The site considered here, on protease synthase and sporulation negative regulatory protein PAI 1 from Bacteroidota, poses a mixed chemical problem. Aromatic and aliphatic side chains lie among charged ones, so a partner must cover nonpolar surface without stranding charges away from water.

The target sequence is: MVIALAQQKIFFKEKIMESNISIRHATNEDIFSIQYIAFSTWPVAYSAILSQEQLDYMLDLFYNEDALKDQMKNGHTFLIAEFNKEVIGFASFNFIADQTYKLQKLYVLPTIQQKGSGRILLNEVIDQVKKLGAKKLQLNVNRHNKALLFYEKLGFEIIKEDDINIGHDYFMNDYVMEKSI

The starting design, a 65-residue minibinder of three helices, is: MTEKQLEKLIEYAMKSDNPKVREIGKLADKLVKIMKERPGEPEGKKEVDELLEYAEKVARKLFRL

Modelled complex:
Amino acid sequence: MVIALAQQKIFFKEKIMESNISIRHATNEDIFSIQYIAFSTWPVAYSAILSQEQLDYMLDLFYNEDALKDQMKNGHTFLIAEFNKEVIGFASFNFIADQTYKLQKLYVLPTIQQKGSGRILLNEVIDQVKKLGAKKLQLNVNRHNKALLFYEKLGFEIIKEDDINIGHDYFMNDYVMEKSI
Amino acid sequence: MTEKQLEKLIEYAMKSDNPKVREIGKLADKLVKIMKERPGEPEGKKEVDELLEYAEKVARKLFRL
Repeated sequence: MVIALAQQKIFFKEKIMESNISIRHATNEDIFSIQYIAFSTWPVAYSAILSQEQLDYMLDLFYNEDALKDQMKNGHTFLIAEFNKEVIGFASFNFIADQTYKLQKLYVLPTIQQKGSGRILLNEVIDQVKKLGAKKLQLNVNRHNKALLFYEKLGFEIIKEDDINIGHDYFMNDYVMEKSI
Repeated sequence: MTEKQLEKLIEYAMKSDNPKVREIGKLADKLVKIMKERPGEPEGKKEVDELLEYAEKVARKLFRL
């Protein structure tokens, strides 16, 4: 009786967490929410890896309103994660080739990341690209980013290295990771 | 978030195509300017950080409508 009740409480807690996170497609009305999340998450993720100057350059390069609108128009799907109807995260993905999709963006507000919301959002991306016929999902992650461990735990493997010039002699020094799905 | 990053984000809000976002940006910009124009705040960094956090929370909450 006591063990069954404790198991029921653990199960009920998990159900509450899952039911409180919902994921929807973004529209142009979500652009500022995406910008806010990027500006809130990038310093935590990259301040030990990138200079402040490169971090600020990349934030504006990738997250100005025109850049986001262009991505949305050019085949990138954006997803919004909500917790209790508050926007807490976003992801984006697109088709690249040969039944392969690329996860371009995955960010969740730092105060929520400890609740498994990043995994839930990634699993929704995986589910959606599977429905679109994907056999593989790729991503880029900076070689010094701790998120590497998160992706490895979720079944992604390093398949190559990539050094991407993004202007002004700034580079993205990435691993390319891949998951068979 | 640095002060420079917050100012950039407020600039994005004020230039948004969304009129609700523009109104939030104008409010946030005014609040930040008021906080900067209060001379002699002796423990200003902590109080400024708390006010900036409040402005960020206001902007985030208002986008839910």

Initially, the binder's first helix lies across target Phe32 and Phe39, while its C-terminal end reaches target Lys85 and Glu86. Each variant is made from, and compared with, the best design so far, called the incumbent. Nothing is measured in the laboratory: all structures are computed, and each effect is judged from the modelled interface.

## Variant 1: positions 24, 31 and 65

Three binder residues lacking steady target contacts are replaced: isoleucine 24 to leucine, leucine 31 to isoleucine and leucine 65 to arginine. The predicted grip is thereby tightened, and this variant becomes the incumbent. In a shifted pose, Arg65 forms salt bridges with target Glu29 and Asp30 and a backbone hydrogen bond with target Lys85, despite the like charge of target Arg24 nearby. Leu24 grazes target Phe32. The gain cannot be assigned to one replacement.

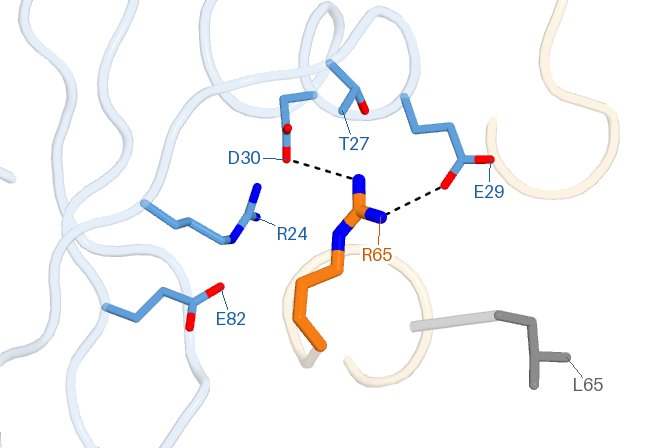
Binder leucine 65 (gray, superposed on the new pose) to arginine (orange), with target Arg24, Glu29, Asp30 and Glu82 (blue). Only one of the repeated predictions is pictured each time, with dashes for its possible hydrogen bonds; only those that persist from model to model count as bonds in the text.

## Variant 2: position 52

Leucine 52 to methionine alters a third-helix residue with no stable target contact. Predicted affinity comes out even with the incumbent, which is retained. Methionine also makes no steady contact, which probably explains the tie.

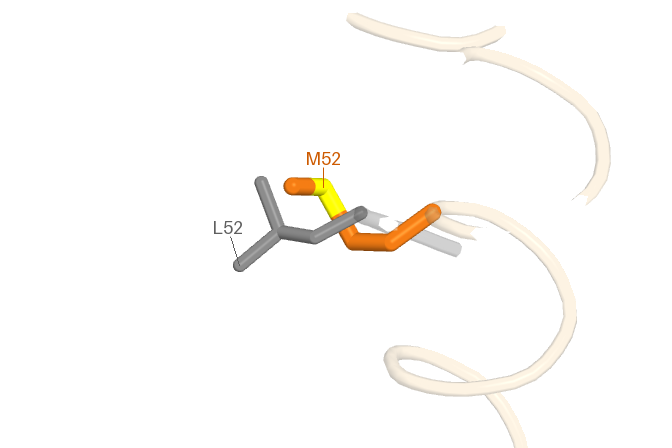
Binder leucine 52 to methionine, with no target residue near enough to draw.

## Variant 3: position 65

Arginine 65 to methionine removes the charge paired with target Glu29 and Asp30. With it installed, the binder is expected to prove equivalent, so arginine stays. Met65 has no lasting contacts, suggesting that those salt bridges contribute little net stability.

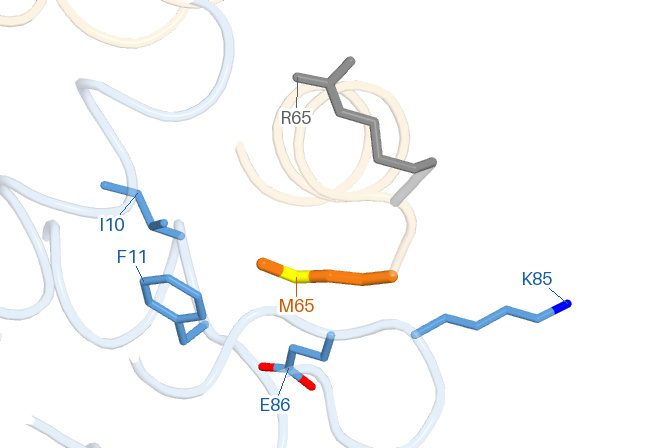
Binder arginine 65 to methionine, superposed, with target Ile10, Phe11, Lys85 and Glu86.

## Variant 4: position 8

Lysine 8 to tyrosine changes a residue resting on target Phe39. If it goes ahead, the incumbent is predicted to remain much the better binder. Tyr8 touches target Phe39 and Asp60, while binder Tyr12 loses target Tyr63. A rigid ring may disturb neighbouring packing that flexible lysine accommodates.

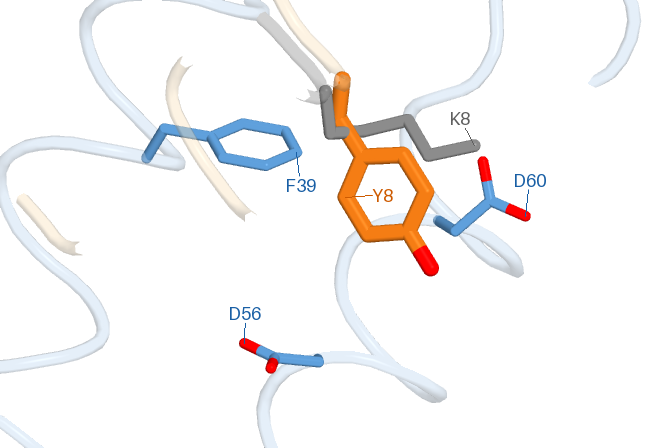
Binder lysine 8 to tyrosine, with target Phe39, Asp56 and Asp60.

## Variant 5: positions 6 and 52

Leucine 6 to asparagine accompanies leucine 52 to methionine; neither leucine steadily touches the target. The computed effect is stronger binding, and both replacements are carried forward. Neither new residue gains a steady contact, so the interface offers no explanation. Met52 alone is neutral in variant 2, which points to Asn6 or to the combination.

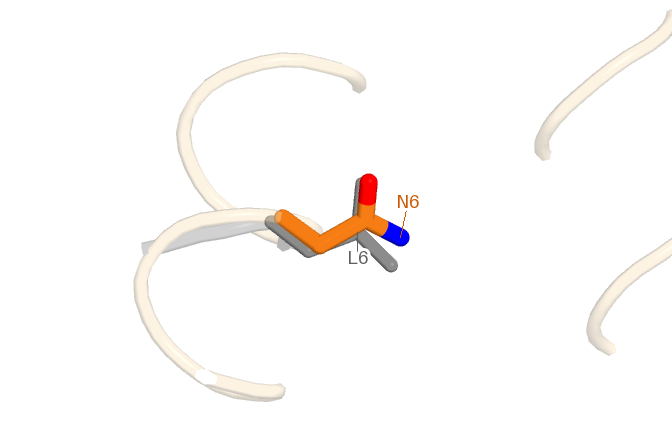
Binder leucine 6 to asparagine, with no target residue within drawing range.

## Variant 6: positions 1, 9 and 17

The replacements are methionine 1 to isoleucine, leucine 9 to valine and aspartate 17 to asparagine. Binder Met1 touches target Phe39, Leu9 nestles among target Phe32, Gln35, Tyr36 and Phe39, and Asp17 pairs with target Lys69. Modelled recognition is far poorer than in the incumbent. The binder sits differently, with Ile1 disengaged, Val9 on target Ser40 and Asn17 skimming target Glu53 and Asp56. Lost packing and the lost salt bridge may both contribute.

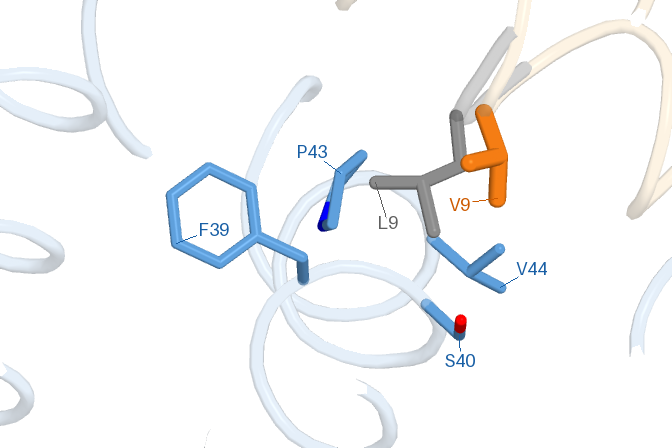
Binder leucine 9 to valine, superposed, with target Phe39, Ser40, Pro43 and Val44.

## Variant 7: positions 9, 13 and 15

The binder is altered by leucine 9 to phenylalanine, alanine 13 to glycine and lysine 15 to arginine. Leu9 and Ala13 both meet target Phe32, and Lys15 brushes target Glu65. The predicted grip is greatly loosened. No reliable pose emerges, so new contacts cannot be read, although crowding at position 9 and helix destabilization by glycine are plausible.

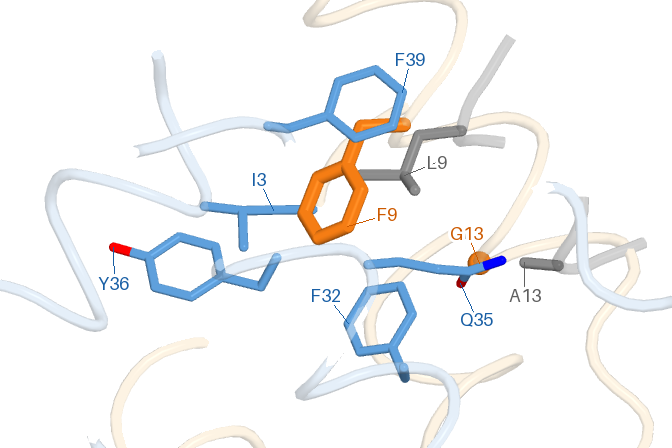
Binder leucine 9 to phenylalanine and alanine 13 to glycine, with target Phe32, Gln35, Tyr36 and Phe39.

## Variant 8: positions 5, 6 and 64

This variant combines glutamine 5 to isoleucine, asparagine 6 to glutamine and arginine 64 to lysine. Gln5 touches target Phe39 and hydrogen-bonds to target Asp56, Asn6 has no steady partner, and Arg64 lies against target Lys85 and Glu86. Predicted affinity comes out far behind the incumbent. Ile5 meets target Phe39 and Pro43, Gln6 reaches target Met1, and Lys64 keeps arginine's neighbours. The missing hydrogen bond is one possible cause.

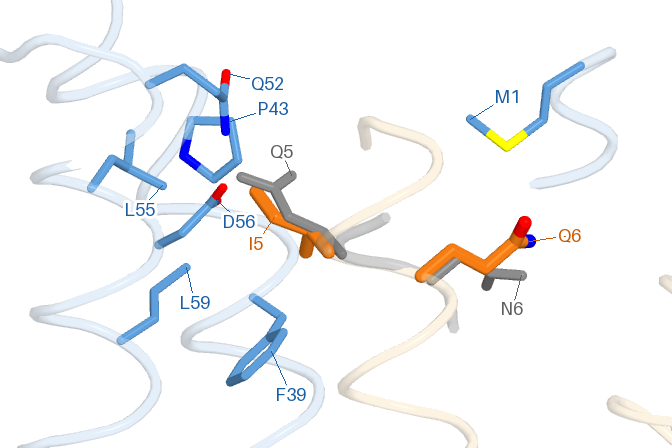
Binder glutamine 5 to isoleucine and asparagine 6 to glutamine, with target Met1, Phe39, Pro43 and Asp56.

## Variant 9: position 9

Leucine 9 to phenylalanine now stands alone, amid target Phe32, Gln35, Tyr36 and Phe39. With it installed, the binder is expected to prove far inferior. The pose changes, placing Phe9 against target Met1, Phe39 and Pro43. The ring apparently cannot fit the space that leucine fills.

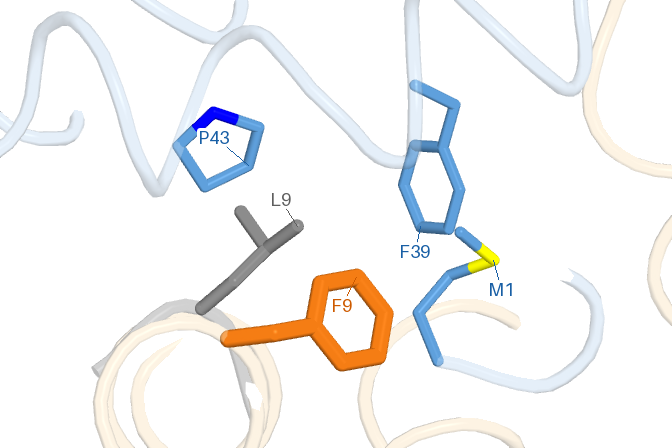
Binder leucine 9 to phenylalanine, superposed, with target Met1, Phe39 and Pro43.

## Variant 10: position 65

Arginine 65 to leucine replaces a residue now engaging target Arg24, Asp30 and Lys85. If it goes ahead, the incumbent is predicted to stay the better binder. Leu65 finds no steady partner, and binder Phe63 loses target Tyr36. Since methionine is tolerated in an earlier incumbent, lost charge alone seems an insufficient explanation.

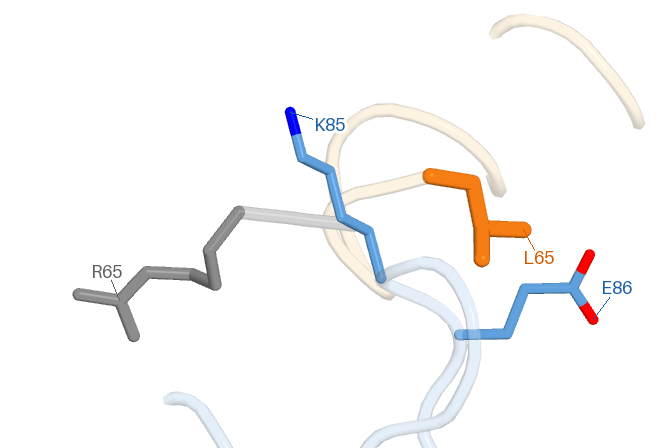
Binder arginine 65 to leucine, superposed, with target Lys85 and Glu86.

## Variant 11: position 21

Valine 21 to alanine shrinks a second-helix residue touching target Phe32. The computed effect is stronger binding, making this the incumbent. Ala21 keeps that contact, while binder Tyr12 gains target Phe32, Asn18 hydrogen-bonds to the backbone of target Glu29, and Ala59 meets target Ala6. The smaller side chain probably lets the helices settle closer to the target.

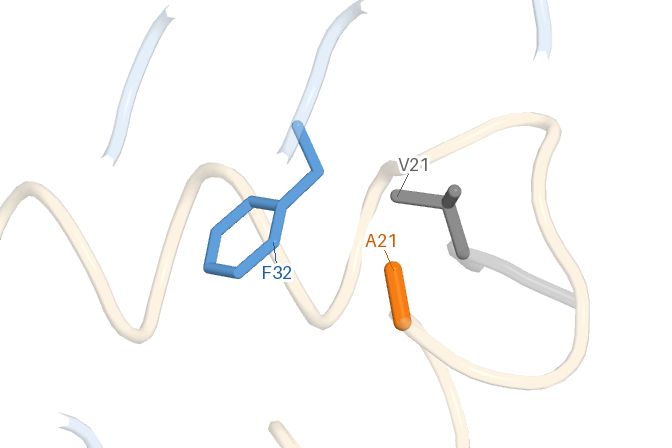
Binder valine 21 to alanine, with target Phe32.

## Variant 12: position 65

Arginine 65 to glutamate reverses a charge now paired with target Glu82. Modelled recognition is poorer than in the incumbent. Glu65 holds no stable contact, and binder Arg64 parts from target Lys85. Repulsion from the target's nearby carboxylates may help release the tail.

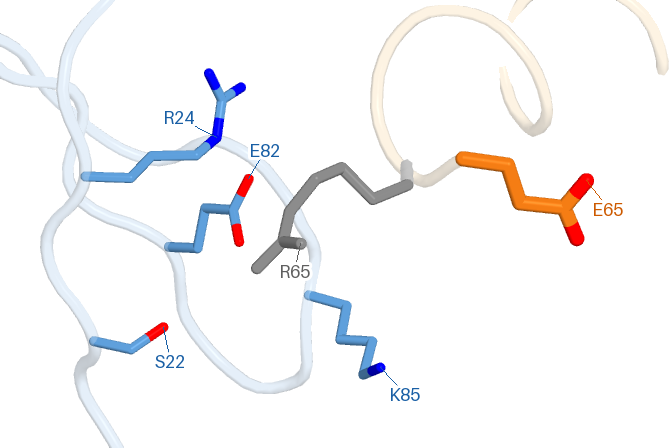
Binder arginine 65 to glutamate, with target Arg24, Glu82 and Lys85.

## Variant 13: positions 12 and 55

The binder is altered by tyrosine 12 to methionine and alanine 55 to valine. Tyr12 contacts target Phe32, Gln35, Phe39, Tyr63 and Asn64 and hydrogen-bonds to target Asp60; Ala55 grazes target Ala6. The predicted grip stays about as it was, and the incumbent stands. Met12 retains target Gln35, Phe39 and Asn64, and Val55 skims target Val2 and Ala6. Gains elsewhere, including binder Phe63 against target Ile3, may offset the lost ring.

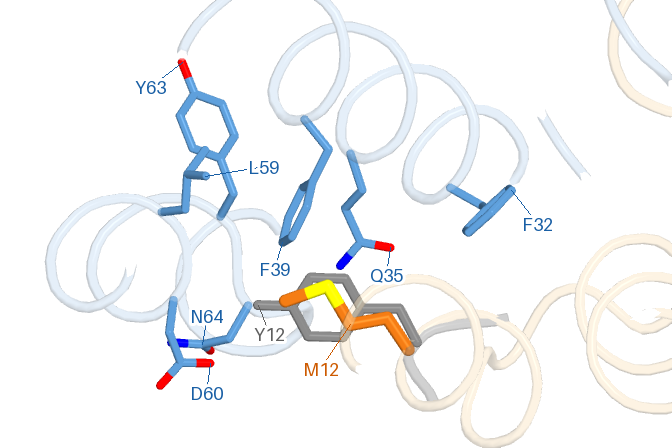
Binder tyrosine 12 to methionine, with target Phe32, Gln35, Phe39, Asp60, Tyr63 and Asn64.

## Variant 14: position 64

Arginine 64 to lysine changes a residue that pairs with target Glu14 and leans on target Lys85 and Glu86. Predicted affinity comes out even, and arginine is retained. Lys64 preserves the packing without the salt bridge, which therefore appears dispensable.

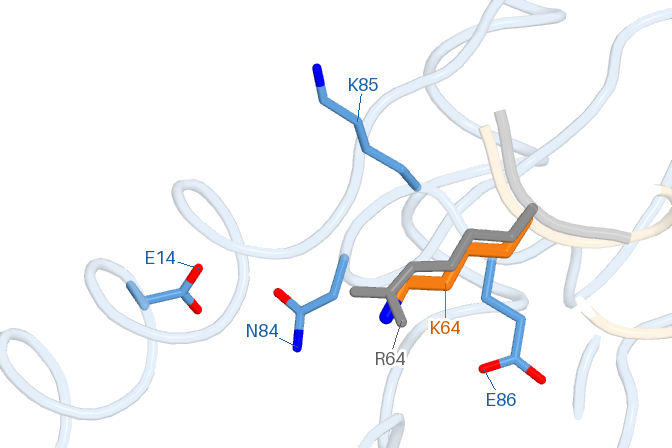
Binder arginine 64 to lysine, with target Glu14, Asn84, Lys85 and Glu86.

## Variant 15: positions 5 and 28

Glutamine 5 to lysine comes with alanine 28 to glutamine. Gln5 engages target Phe39 and Asp56, and Ala28 sits against target Val2 and Ile3. With both installed, the binder is expected to prove far inferior. The new residues keep those partners, Lys5 even forming a salt bridge with target Asp56, but binder Leu9 loses target Gln35 and Tyr12 loses target Tyr63. Either longer side chain could be unseating the first helix.

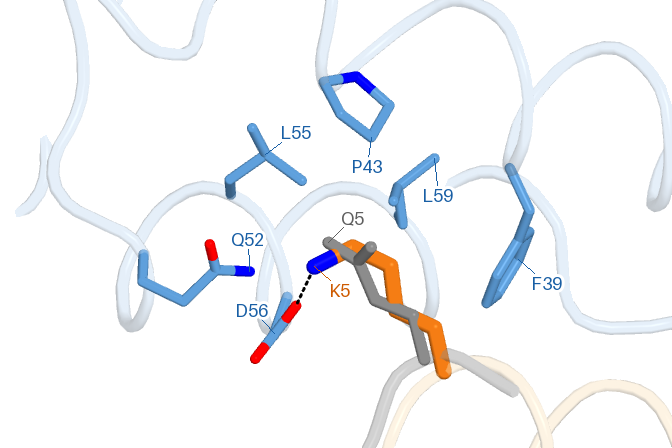
Binder glutamine 5 to lysine, with target Phe39, Pro43 and Asp56.

## Variant 16: positions 24, 31 and 65

Leucine 24 to isoleucine, isoleucine 31 to leucine and arginine 65 to leucine restore the starting residues. Leu24 now touches target Ile3, Ile31 target Val2, and Arg65 target Arg24, Glu82 and Lys85. If these go ahead, the incumbent is predicted to be by far the better binder. Contacts at all three positions fade or vanish, and binder Ala28 loses target Val2. Looser second-helix packing may compound the release of the tail.

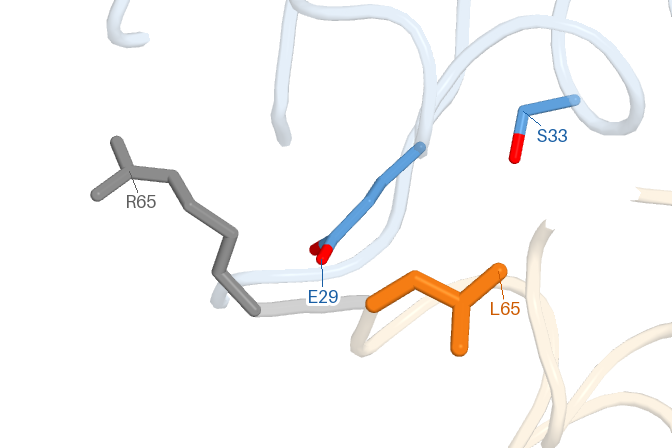
Binder arginine 65 to leucine, superposed, with target Glu29 and Ser33.

## Variant 17: positions 6, 24 and 64

Asparagine 6 to isoleucine joins leucine 24 to isoleucine and arginine 64 to lysine. Asn6 now hydrogen-bonds to the backbone of target Met1, Leu24 meets target Ile3, and Arg64 engages target Glu14, Lys85 and Glu86. Modelled recognition is far poorer than in the incumbent. Ile6 touches target Met1 without the hydrogen bond, Ile24 disengages, and Lys64 keeps only target Glu86. Because Lys64 alone is neutral, one or both isoleucines are the likelier cause.

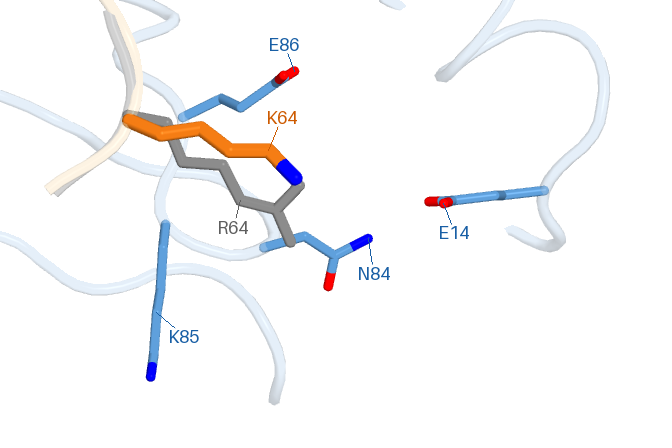
Binder arginine 64 to lysine, beside target Glu14, Asn84, Lys85 and Glu86.

## What the target asks of a binder

The best design overall is variant 11, predicted to bind far better than the start. It carries Asn6, Ala21, Leu24, Ile31, Met52 and Arg65.

Its sequence is: MTEKQNEKLIEYAMKSDNPKARELGKLADKIVKIMKERPGEPEGKKEVDELMEYAEKVARKLFRR

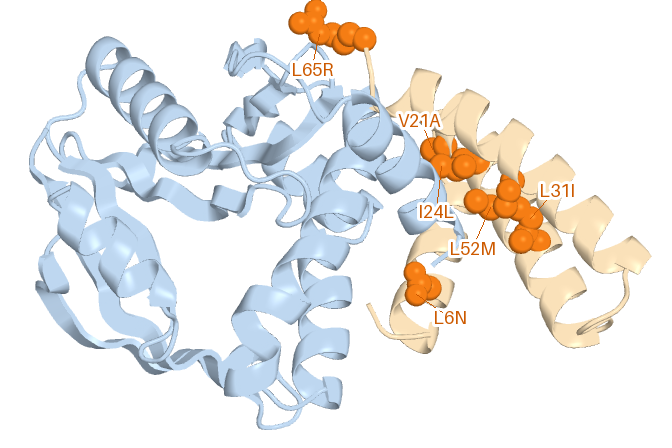
The final complex, with the target pale blue, the binder pale orange and side chains differing from the start as orange spheres.

The predictions favor closely fitted nonpolar side chains against target Phe32, Tyr36 and Phe39. The clearest preferences are for leucine over phenylalanine at binder position 9, alanine over valine at 21 and lysine over tyrosine at 8, so added bulk is best avoided on this face. Binder Tyr12 and Phe63 extend the packing, although methionine can serve at 12 alongside Val55, and position 63 is untested.

Evidence from combined replacements is less certain. It favors amides at binder positions 5 and 6, which hydrogen-bond to target Asp56 and the backbone of target Met1, and it favors binder Leu24, Ala28 and Ile31 against target Val2 and Ile3.

At the binder's tail, either arginine or lysine suits position 64. Position 65 favors arginine over leucine or glutamate, with methionine equivalent in the one setting tried. Overall, the predictions reward a snug fit on the aromatic patch more consistently than they reward individual salt bridges.